Researcher: The target is a bacterial helix-turn-helix transcriptional regulator: MIRLVLNQYLDKKGITRYELSKRTGIRFQIVDNYYKNKVVRYDSDLLNRMCEALNCDITDLIEYQKDETP

The starting nanobody, numbered sequentially along its chain, is: QVQLQESGGGLVQPGGSLRLSCAASGLTFSLYDMGWFRQAPGKEREFVAMIDAGGSATDYADSVKGRFTISRDNGKNTVYLQMDSLKPEDTAVYYCAADKSSDDLVAPGMYFDSWGQGTQVTVSS

Modelled complex:
Amino acid sequence: MIRLVLNQYLDKKGITRYELSKRTGIRFQIVDNYYKNKVVRYDSDLLNRMCEALNCDITDLIEYQKDETP
Amino acid sequence: QVQLQESGGGLVQPGGSLRLSCAASGLTFSLYDMGWFRQAPGKEREFVAMIDAGGSATDYADSVKGRFTISRDNGKNTVYLQMDSLKPEDTAVYYCAADKSSDDLVAPGMYFDSWGQGTQVTVSS
């Protein structure tokens, strides 16, 4: 399944959702939705803004995990 | 015009608690994200805590997580900061700030364009 790992990235780097919101111009509630994995349809402009502000690659923020069946 | 008035600061011993209040007027309070910032002498103002207009999204600086709690009462147009387990490094002037919420995904410009005058919190033994 595809999932956001923005929460792990921000927590590891010690970056608040406030700081990311300020850097990207993305509204705080929207950043929080991405952080909490409440988003089903991903906005490419928002993801681009996040990668640029964090100086990271998209693979740092989103991942594909194959289904977990034994 | 938006006016923000902080209160509740004071002198407290390490390990103690304080509750800051910020009364807001001149705004439709339920449409504003609210935040607390602090500035120690000779240092840059730093983020402490933020709560969105709806009250469901909160965030904290790492240095205060688990010790500080932001809340809001839209019926009283007031945002609060409960500060527990206070440390000498929490000594600062604490500022309340407000930013109008928007339905837009992106809003260019500076966040938090309305500020209070601040309240002094001093933690020392």
């Amino acid at each position: 399944m595809i999932r956001l790992v923005l929460n792990q990235y921000l927590d590891k780097k010690g970056i608040t959702r406030y700081e990311l919101s300020k850097r990207t111009g993305i509204r705080f509630q929207i950043v929080d939705n991405y952080y909490k994995n409440k988003v089903v349809r991903y906005d490419s402009d928002l993801l681009n803004r996040m990668c640029e502000a964090l100086n990271c690659d998209i693979t740092d923020l989103i991942e594909y995990q194959k289904d977990e069946t034994p | 015009q938006v006016q923000l008035q902080e209160s509740g600061g004071g002198l407290v011993q390490p390990g103690g608690s304080l509750r800051l209040s910020c009364a807001a007027s001149g705004l439709t309070f339920s449409l504003y994200d609210m935040g607390w910032f602090r500035q120690a002498p000779g240092k840059e103002r730093e983020f402490v805590a933020m709560i969105d207009a709806g009250g469901s999204a909160t965030d904290y600086a790492d240095s205060v997580k688990g010790r500080f709690t932001i809340s809001r009462d839209n019926g009283k147009n007031t945002v609060y900061l409960q500060m527990d387990s206070l440390k000498p490094e929490d000594t600062a002037v604490y500022y309340c700030a407000a930013d109008k919420s928007s339905d837009d995904l992106v809003a260019p410009g500076m966040y938090f364009d309305s500020w209070g005058q601040g309240t002094q919190v001093t933690v020392s033994s």

Modeller: All structures and binding effects here are computed predictions, with no experimental measurements behind them.

Researcher: What happens with D52→W + S102→W + Y111→N?

Modeller: Predicted affinity is lower. In the starting nanobody, D52 of CDR2 rests against target F28, while in CDR3, S102 grazes R27 and Y111 hydrogen-bonds to S21 and lies against K22. Two bulky tryptophans may crowd the interface, but the mutant has no reliable pose to check that against.

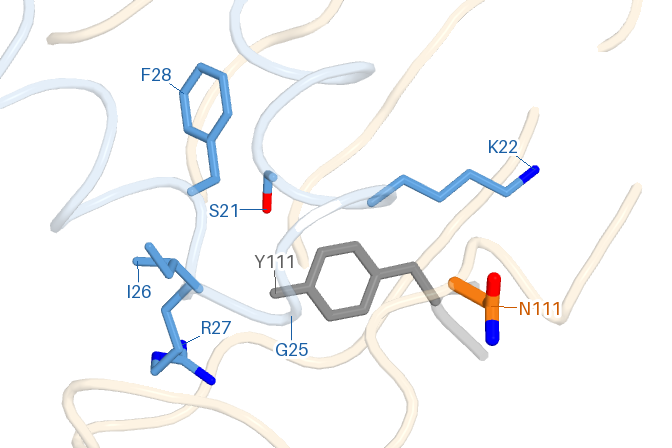
Y111→N near target S21, K22 and F28, with the old side chain gray, the new one orange and target residues blue. Only one of the repeated predictions is pictured each time, with dashes for its possible hydrogen bonds; the text goes by what most predictions agree on, which may be fewer bonds.

Researcher: And D59→Y + D99→N + D104→W?

Modeller: This is predicted to destabilize the complex, and its placement becomes uncertain. D59 in CDR2 normally forms a salt bridge with target R17 and hydrogen-bonds to the backbone of R17 and Y18. In CDR3, D99 pairs with target R27, which D104 only brushes. Removing three negative charges opposite an arginine-rich surface is a plausible cause.

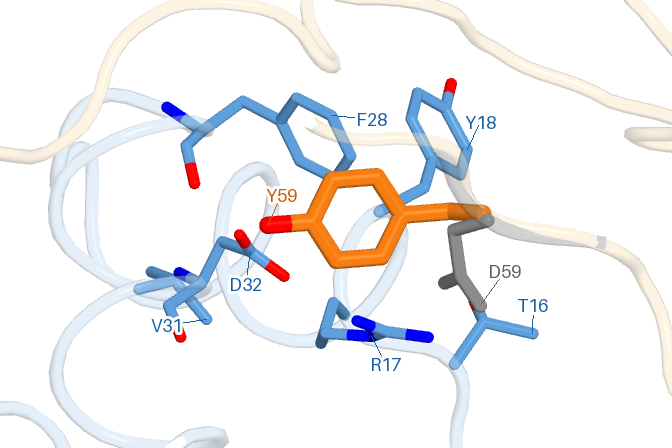
D59→Y overlaid on the earlier pose, near target R17, Y18 and F28.

Researcher: What about L105→Y alone, in CDR3?

Modeller: It is predicted to be neutral, so the starting design remains the current lead. Leucine lies against target I30 and L46 and shares a backbone hydrogen bond with R27. Tyrosine merely skims G25, I26 and R27, and binder Y111 loses its bond to S21. The contacts don't explain why these losses cost so little.

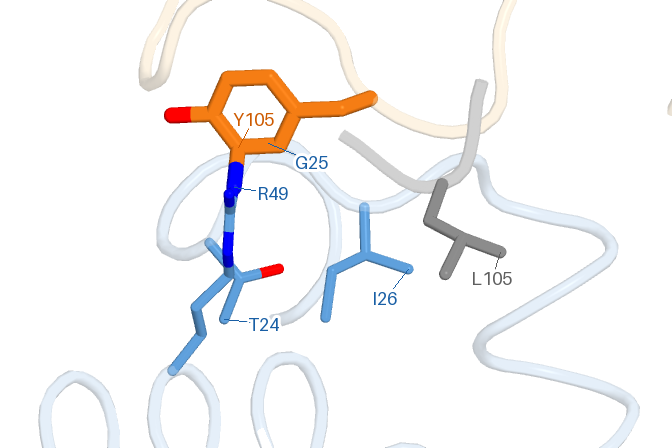
L105→Y near target G25, I26 and R49, with the old binder overlaid on the new pose.

Researcher: How does S102→G + Y111→F + F112→I fare?

Modeller: Predicted affinity is essentially unchanged. F111 lacks the hydroxyl that bonded to target S21 and settles against Y18, which position 112 no longer steadily touches. G102 gains a backbone hydrogen bond to R27, and binder M110 now meets Y18, S21 and K22. These gains may offset the losses.

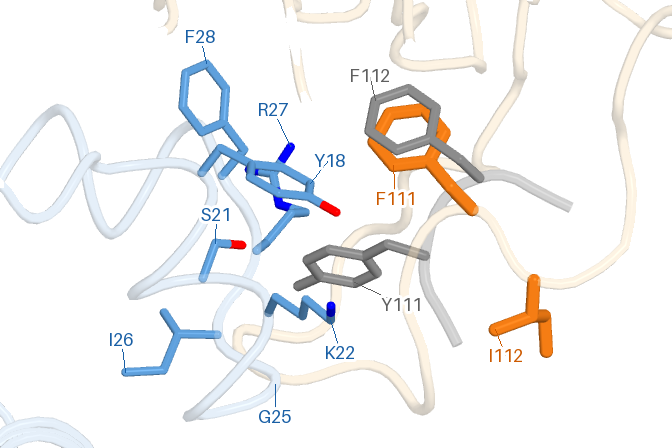
Y111→F and F112→I near target Y18, S21 and K22.

Researcher: Suppose the side chain goes entirely, with Y111→G?

Modeller: That is also predicted to be neutral. Glycine keeps none of the tyrosine's contacts with target S21 and K22, which suggests they contribute little in this design.

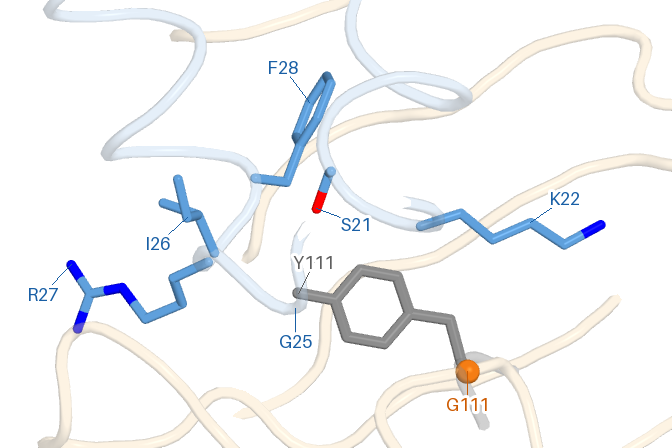
Y111→G near target S21, K22 and F28.

Researcher: What does D59→Y + S102→R + A107→F do?

Modeller: It is predicted to diminish binding, and no dependable pose emerges. The carboxylate that paired with target R17 is gone, and arginine at 102 could repel R27. Phenylalanine may also be bulky for 107, where alanine nestles against R27 and bonds backbone to backbone with G25. Both mutants carrying Y59 fare worse, though neither isolates it.

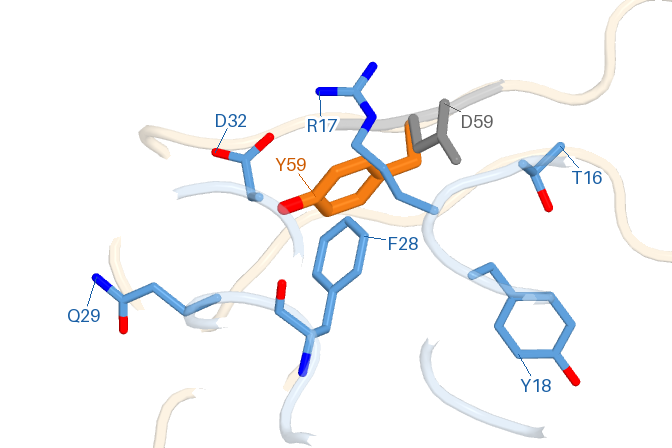
D59→Y overlaid on the earlier pose, beside target T16, R17 and Y18.

Researcher: And A57→F + L105→T + Y111→L?

Modeller: Predicted affinity is lower, with the binding arrangement unresolved. A57 in CDR2 sits against target F28 and D32, perhaps with no room for a ring. Threonine offers less nonpolar surface than L105 presents to I30 and L46, and leucine cannot replace Y111's bond to S21. Since 105 and 111 each tolerate a single change, I tentatively suspect F57.

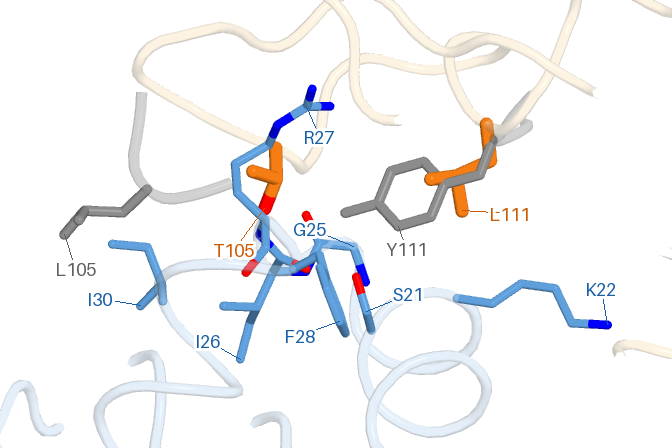
Y111→L and L105→T overlaid on the earlier pose, near target S21, K22, R27 and I30.

Researcher: What about D99→S + S101→A + S102→D, all in CDR3?

Modeller: This mutant is predicted to boost binding and becomes the current lead. D102 makes a backbone hydrogen bond to target R27, which serine only grazed, and A101 remains at that arginine's fringe. Position 99 gives up its salt bridge to R27, and Y111 its bond to S21. Moving the negative charge along the loop may suit R27, but the contacts alone don't account for the gain.

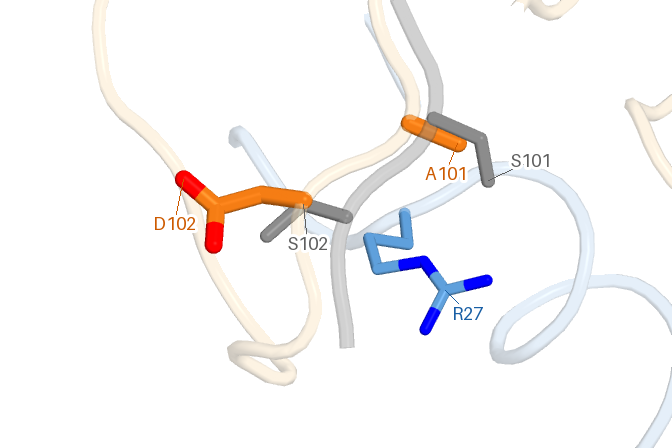
S102→D and S101→A beside target R27.

Researcher: On that background, what does M50→P + L105→V + V106→F do?

Modeller: It is predicted to be strongly deleterious, leaving no trustworthy pose. M50 in CDR2 lies against both target Y18 and F28, and proline would shorten that reach and could distort the strand. The other changes alter residues touching I30 and the G25, I26 and R49 patch, so the blame cannot be assigned.

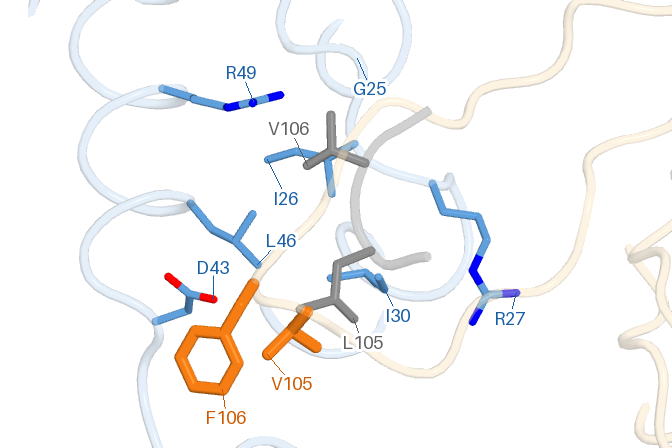
L105→V and V106→F near target G25, I26, I30 and R49.

Researcher: How about D104→E?

Modeller: Predicted affinity is higher, making this the current lead. Aspartate hardly reached target R27, whereas E104 bonds to it backbone to backbone and leans on I30. Binder A101 now rests on R27 too. Position 104 takes over contacts that L105 held, and V106 inherits A107's bond to G25, so the gain may come from CDR3 reseating by one residue.

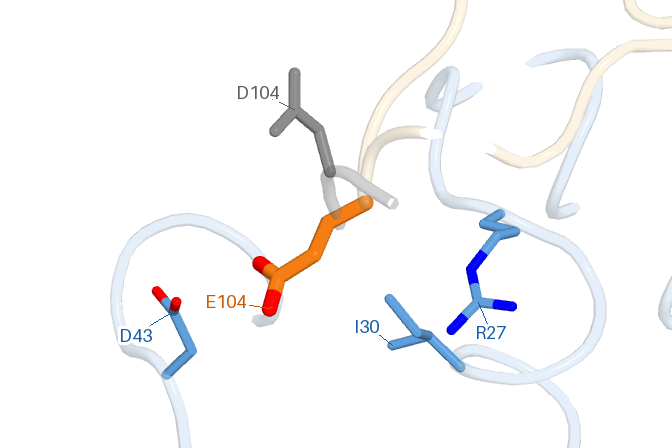
D104→E near target R27, I30 and D43.

Researcher: And M110→N, further along CDR3?

Modeller: The change is predicted to be neutral and is not kept. Both side chains only brush target K22, so polarity here seems to matter little.

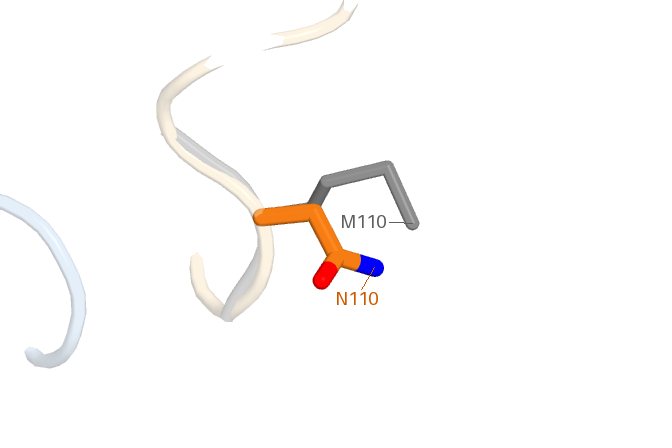
M110→N, with no target residue close enough to be drawn.

Researcher: What if it comes as S56→D + E104→D + M110→N?

Modeller: Predicted affinity stays about level, and the current lead stands. In CDR2, D56 is as peripheral to target Q29 and K36 as serine was, and N110 still just skims K22. D104 keeps the R27 backbone bond and the I30 contact, so glutamate's extra length is apparently not essential for them.

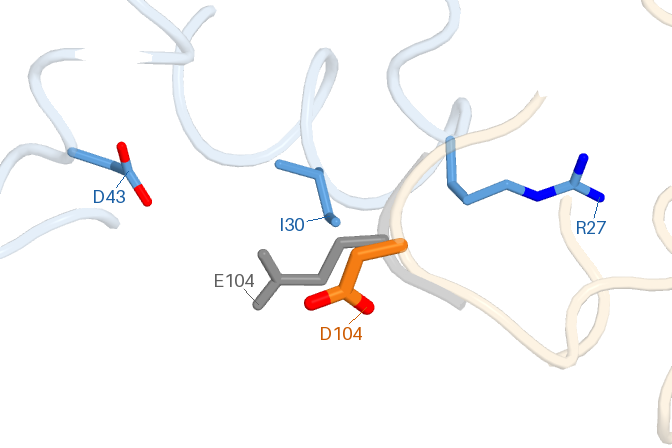
E104→D near target R27, I30 and D43.

Researcher: How does A57→V + E104→D + P108→R compare?

Modeller: Predicted affinity is much lower, and the pose is unreliable. D104 is tolerated in the previous mutant, which points toward the other changes. Branched valine may crowd target F28 and D32. Arginine replaces a rigid CDR3 proline resting on T24 and adds positive charge near a basic surface.

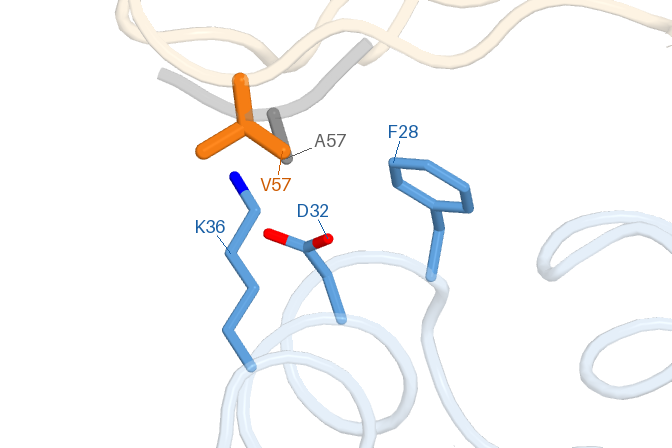
A57→V near target F28, D32 and K36.

Researcher: What about I51→L + Y111→H + F112→G?

Modeller: This is predicted to destabilize the complex severely, and no clear placement results. I51 in CDR2 scarcely touches target F28. Y111, however, now lies against S21, K22, R27 and F28 and hydrogen-bonds to the F28 backbone, while F112 covers Y18. Shrinking both aromatic residues could strip away much of that packing.

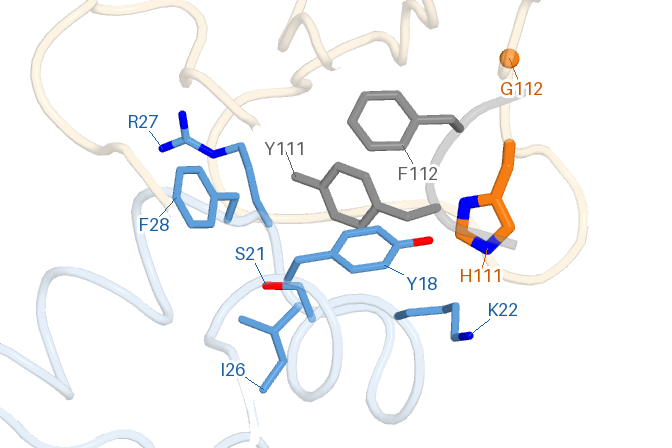
Y111→H and F112→G overlaid on the earlier pose, near target Y18, S21, R27 and F28.

Researcher: And A57→G + L105→I + F112→N?

Modeller: It is predicted to diminish binding sharply, again without a credible pose. Glycine removes the methyl group facing target F28 and D32, isoleucine reshapes the side chain now against I26 and R49, and asparagine puts a polar group where a ring met Y18. Any of these could contribute.

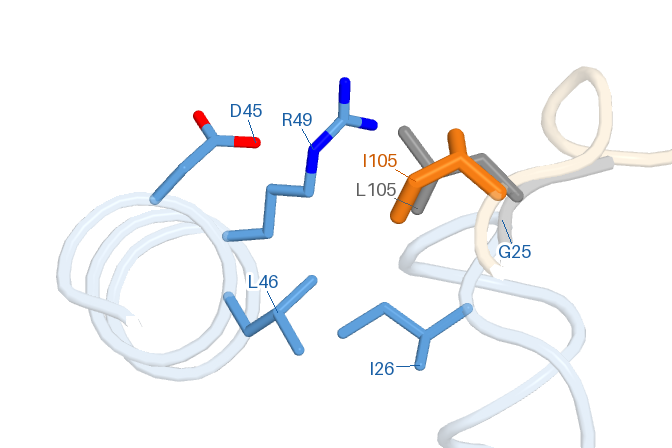
L105→I near target I26, L46 and R49.

Researcher: What comes of S99→D + A107→D + P108→R?

Modeller: The set is predicted to be highly deleterious. D99 does not recover its salt bridge to target R27, and D107, like alanine, only grazes G25. R108 loses proline's contact with T24. That seems too little to explain so large a drop, though losing the proline may also loosen the loop.

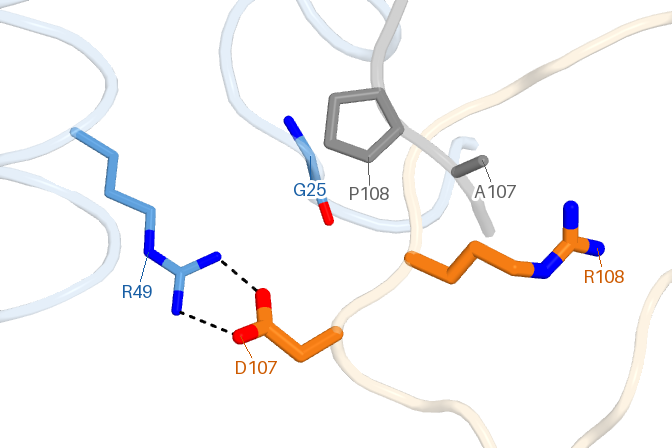
P108→R and A107→D near target G25 and R49, with the old binder overlaid on the new pose.

Researcher: How about E104→D + V106→F + A107→E?

Modeller: These changes are predicted to stabilize the complex, and the mutant becomes the current lead. F106 keeps valine's backbone bond to target G25 and extends its packing to I26 and R27. D104 holds the same contacts as glutamate, and E107 makes no lasting ones. Binder P108 gains G25 while A101 loses R27. The broad ring is a plausible contributor, though not isolated, and its earlier pairing with P50 and V105 shows that context matters.

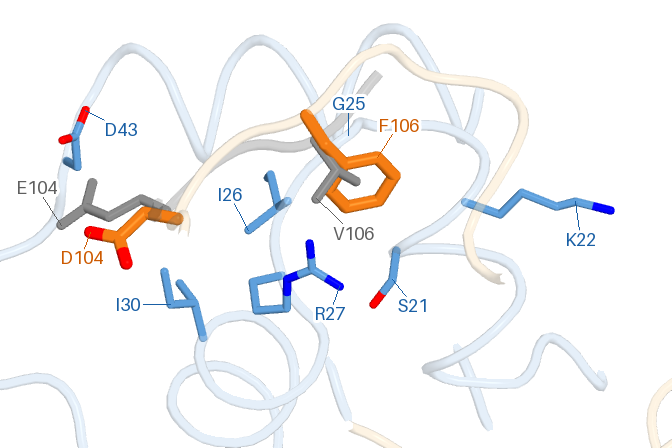
V106→F and E104→D near target G25, I26, R27 and I30.

Researcher: And F112→D alone?

Modeller: Predicted affinity is far lower, and the pose can no longer be trusted. A small charged group replaces the ring against target Y18. Glycine and asparagine here also accompany large drops, while isoleucine is tolerated in an earlier combination, so the position probably needs hydrophobic bulk.

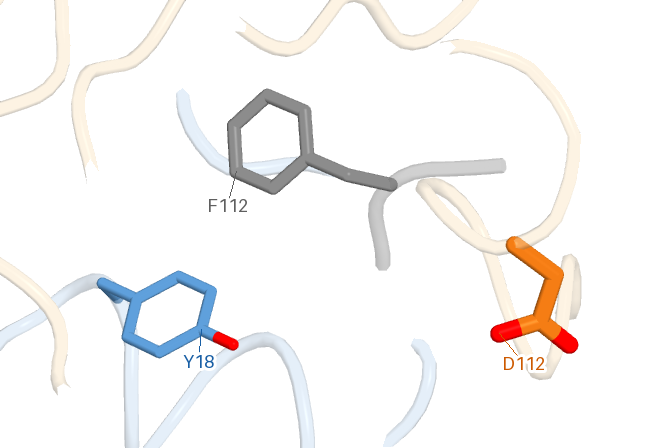
F112→D overlaid on the earlier pose, beside target Y18.

Researcher: Which design is best overall?

Modeller: The one carrying D99→S + S101→A + S102→D + V106→F + A107→E, with 104 back to aspartate. Its predicted affinity is much higher than the starting nanobody's, and its modelled interface is confident.

Its sequence is: QVQLQESGGGLVQPGGSLRLSCAASGLTFSLYDMGWFRQAPGKEREFVAMIDAGGSATDYADSVKGRFTISRDNGKNTVYLQMDSLKPEDTAVYYCAASKADDDLFEPGMYFDSWGQGTQVTVSS

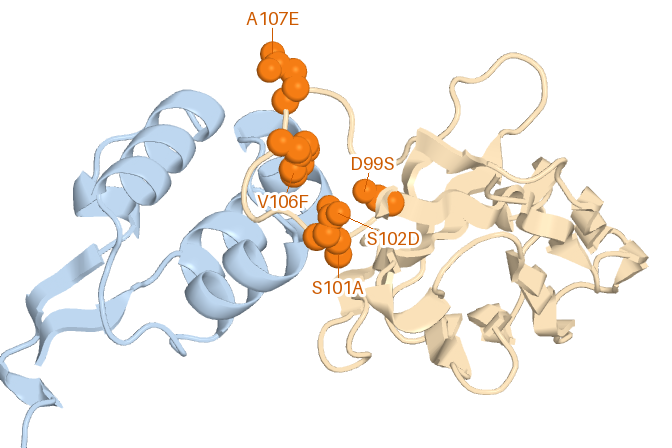
The final complex, with the target pale blue, the binder pale orange and side chains that differ from the start as orange spheres.

Researcher: So what does this target want from a binder?

Modeller: The predictions favor hydrophobic cover for target Y18 and F28, supplied by binder F37, F47, M50, Y111 and F112, with a small A57 beside F28. They also favor acidic and polar partners for the target's arginines. Binder D59 pairs with R17, while D33 and D103 form salt bridges with R27 and S99 hydrogen-bonds to it.

CDR3 is best laid along target G25 to R27, with backbone bonds from 104 and 106. Either acidic residue suits 104, and hydrophobic L105, F106 and P108 supply the packing. Binder positions 56 and 110 appear tolerant.

The clearest thing to avoid is aspartate at 112, and probably other small or polar residues there. Tyrosine at 59, proline at 50, arginine at 108 and replacements for A57 also look unfavorable, although that evidence comes only from combined changes.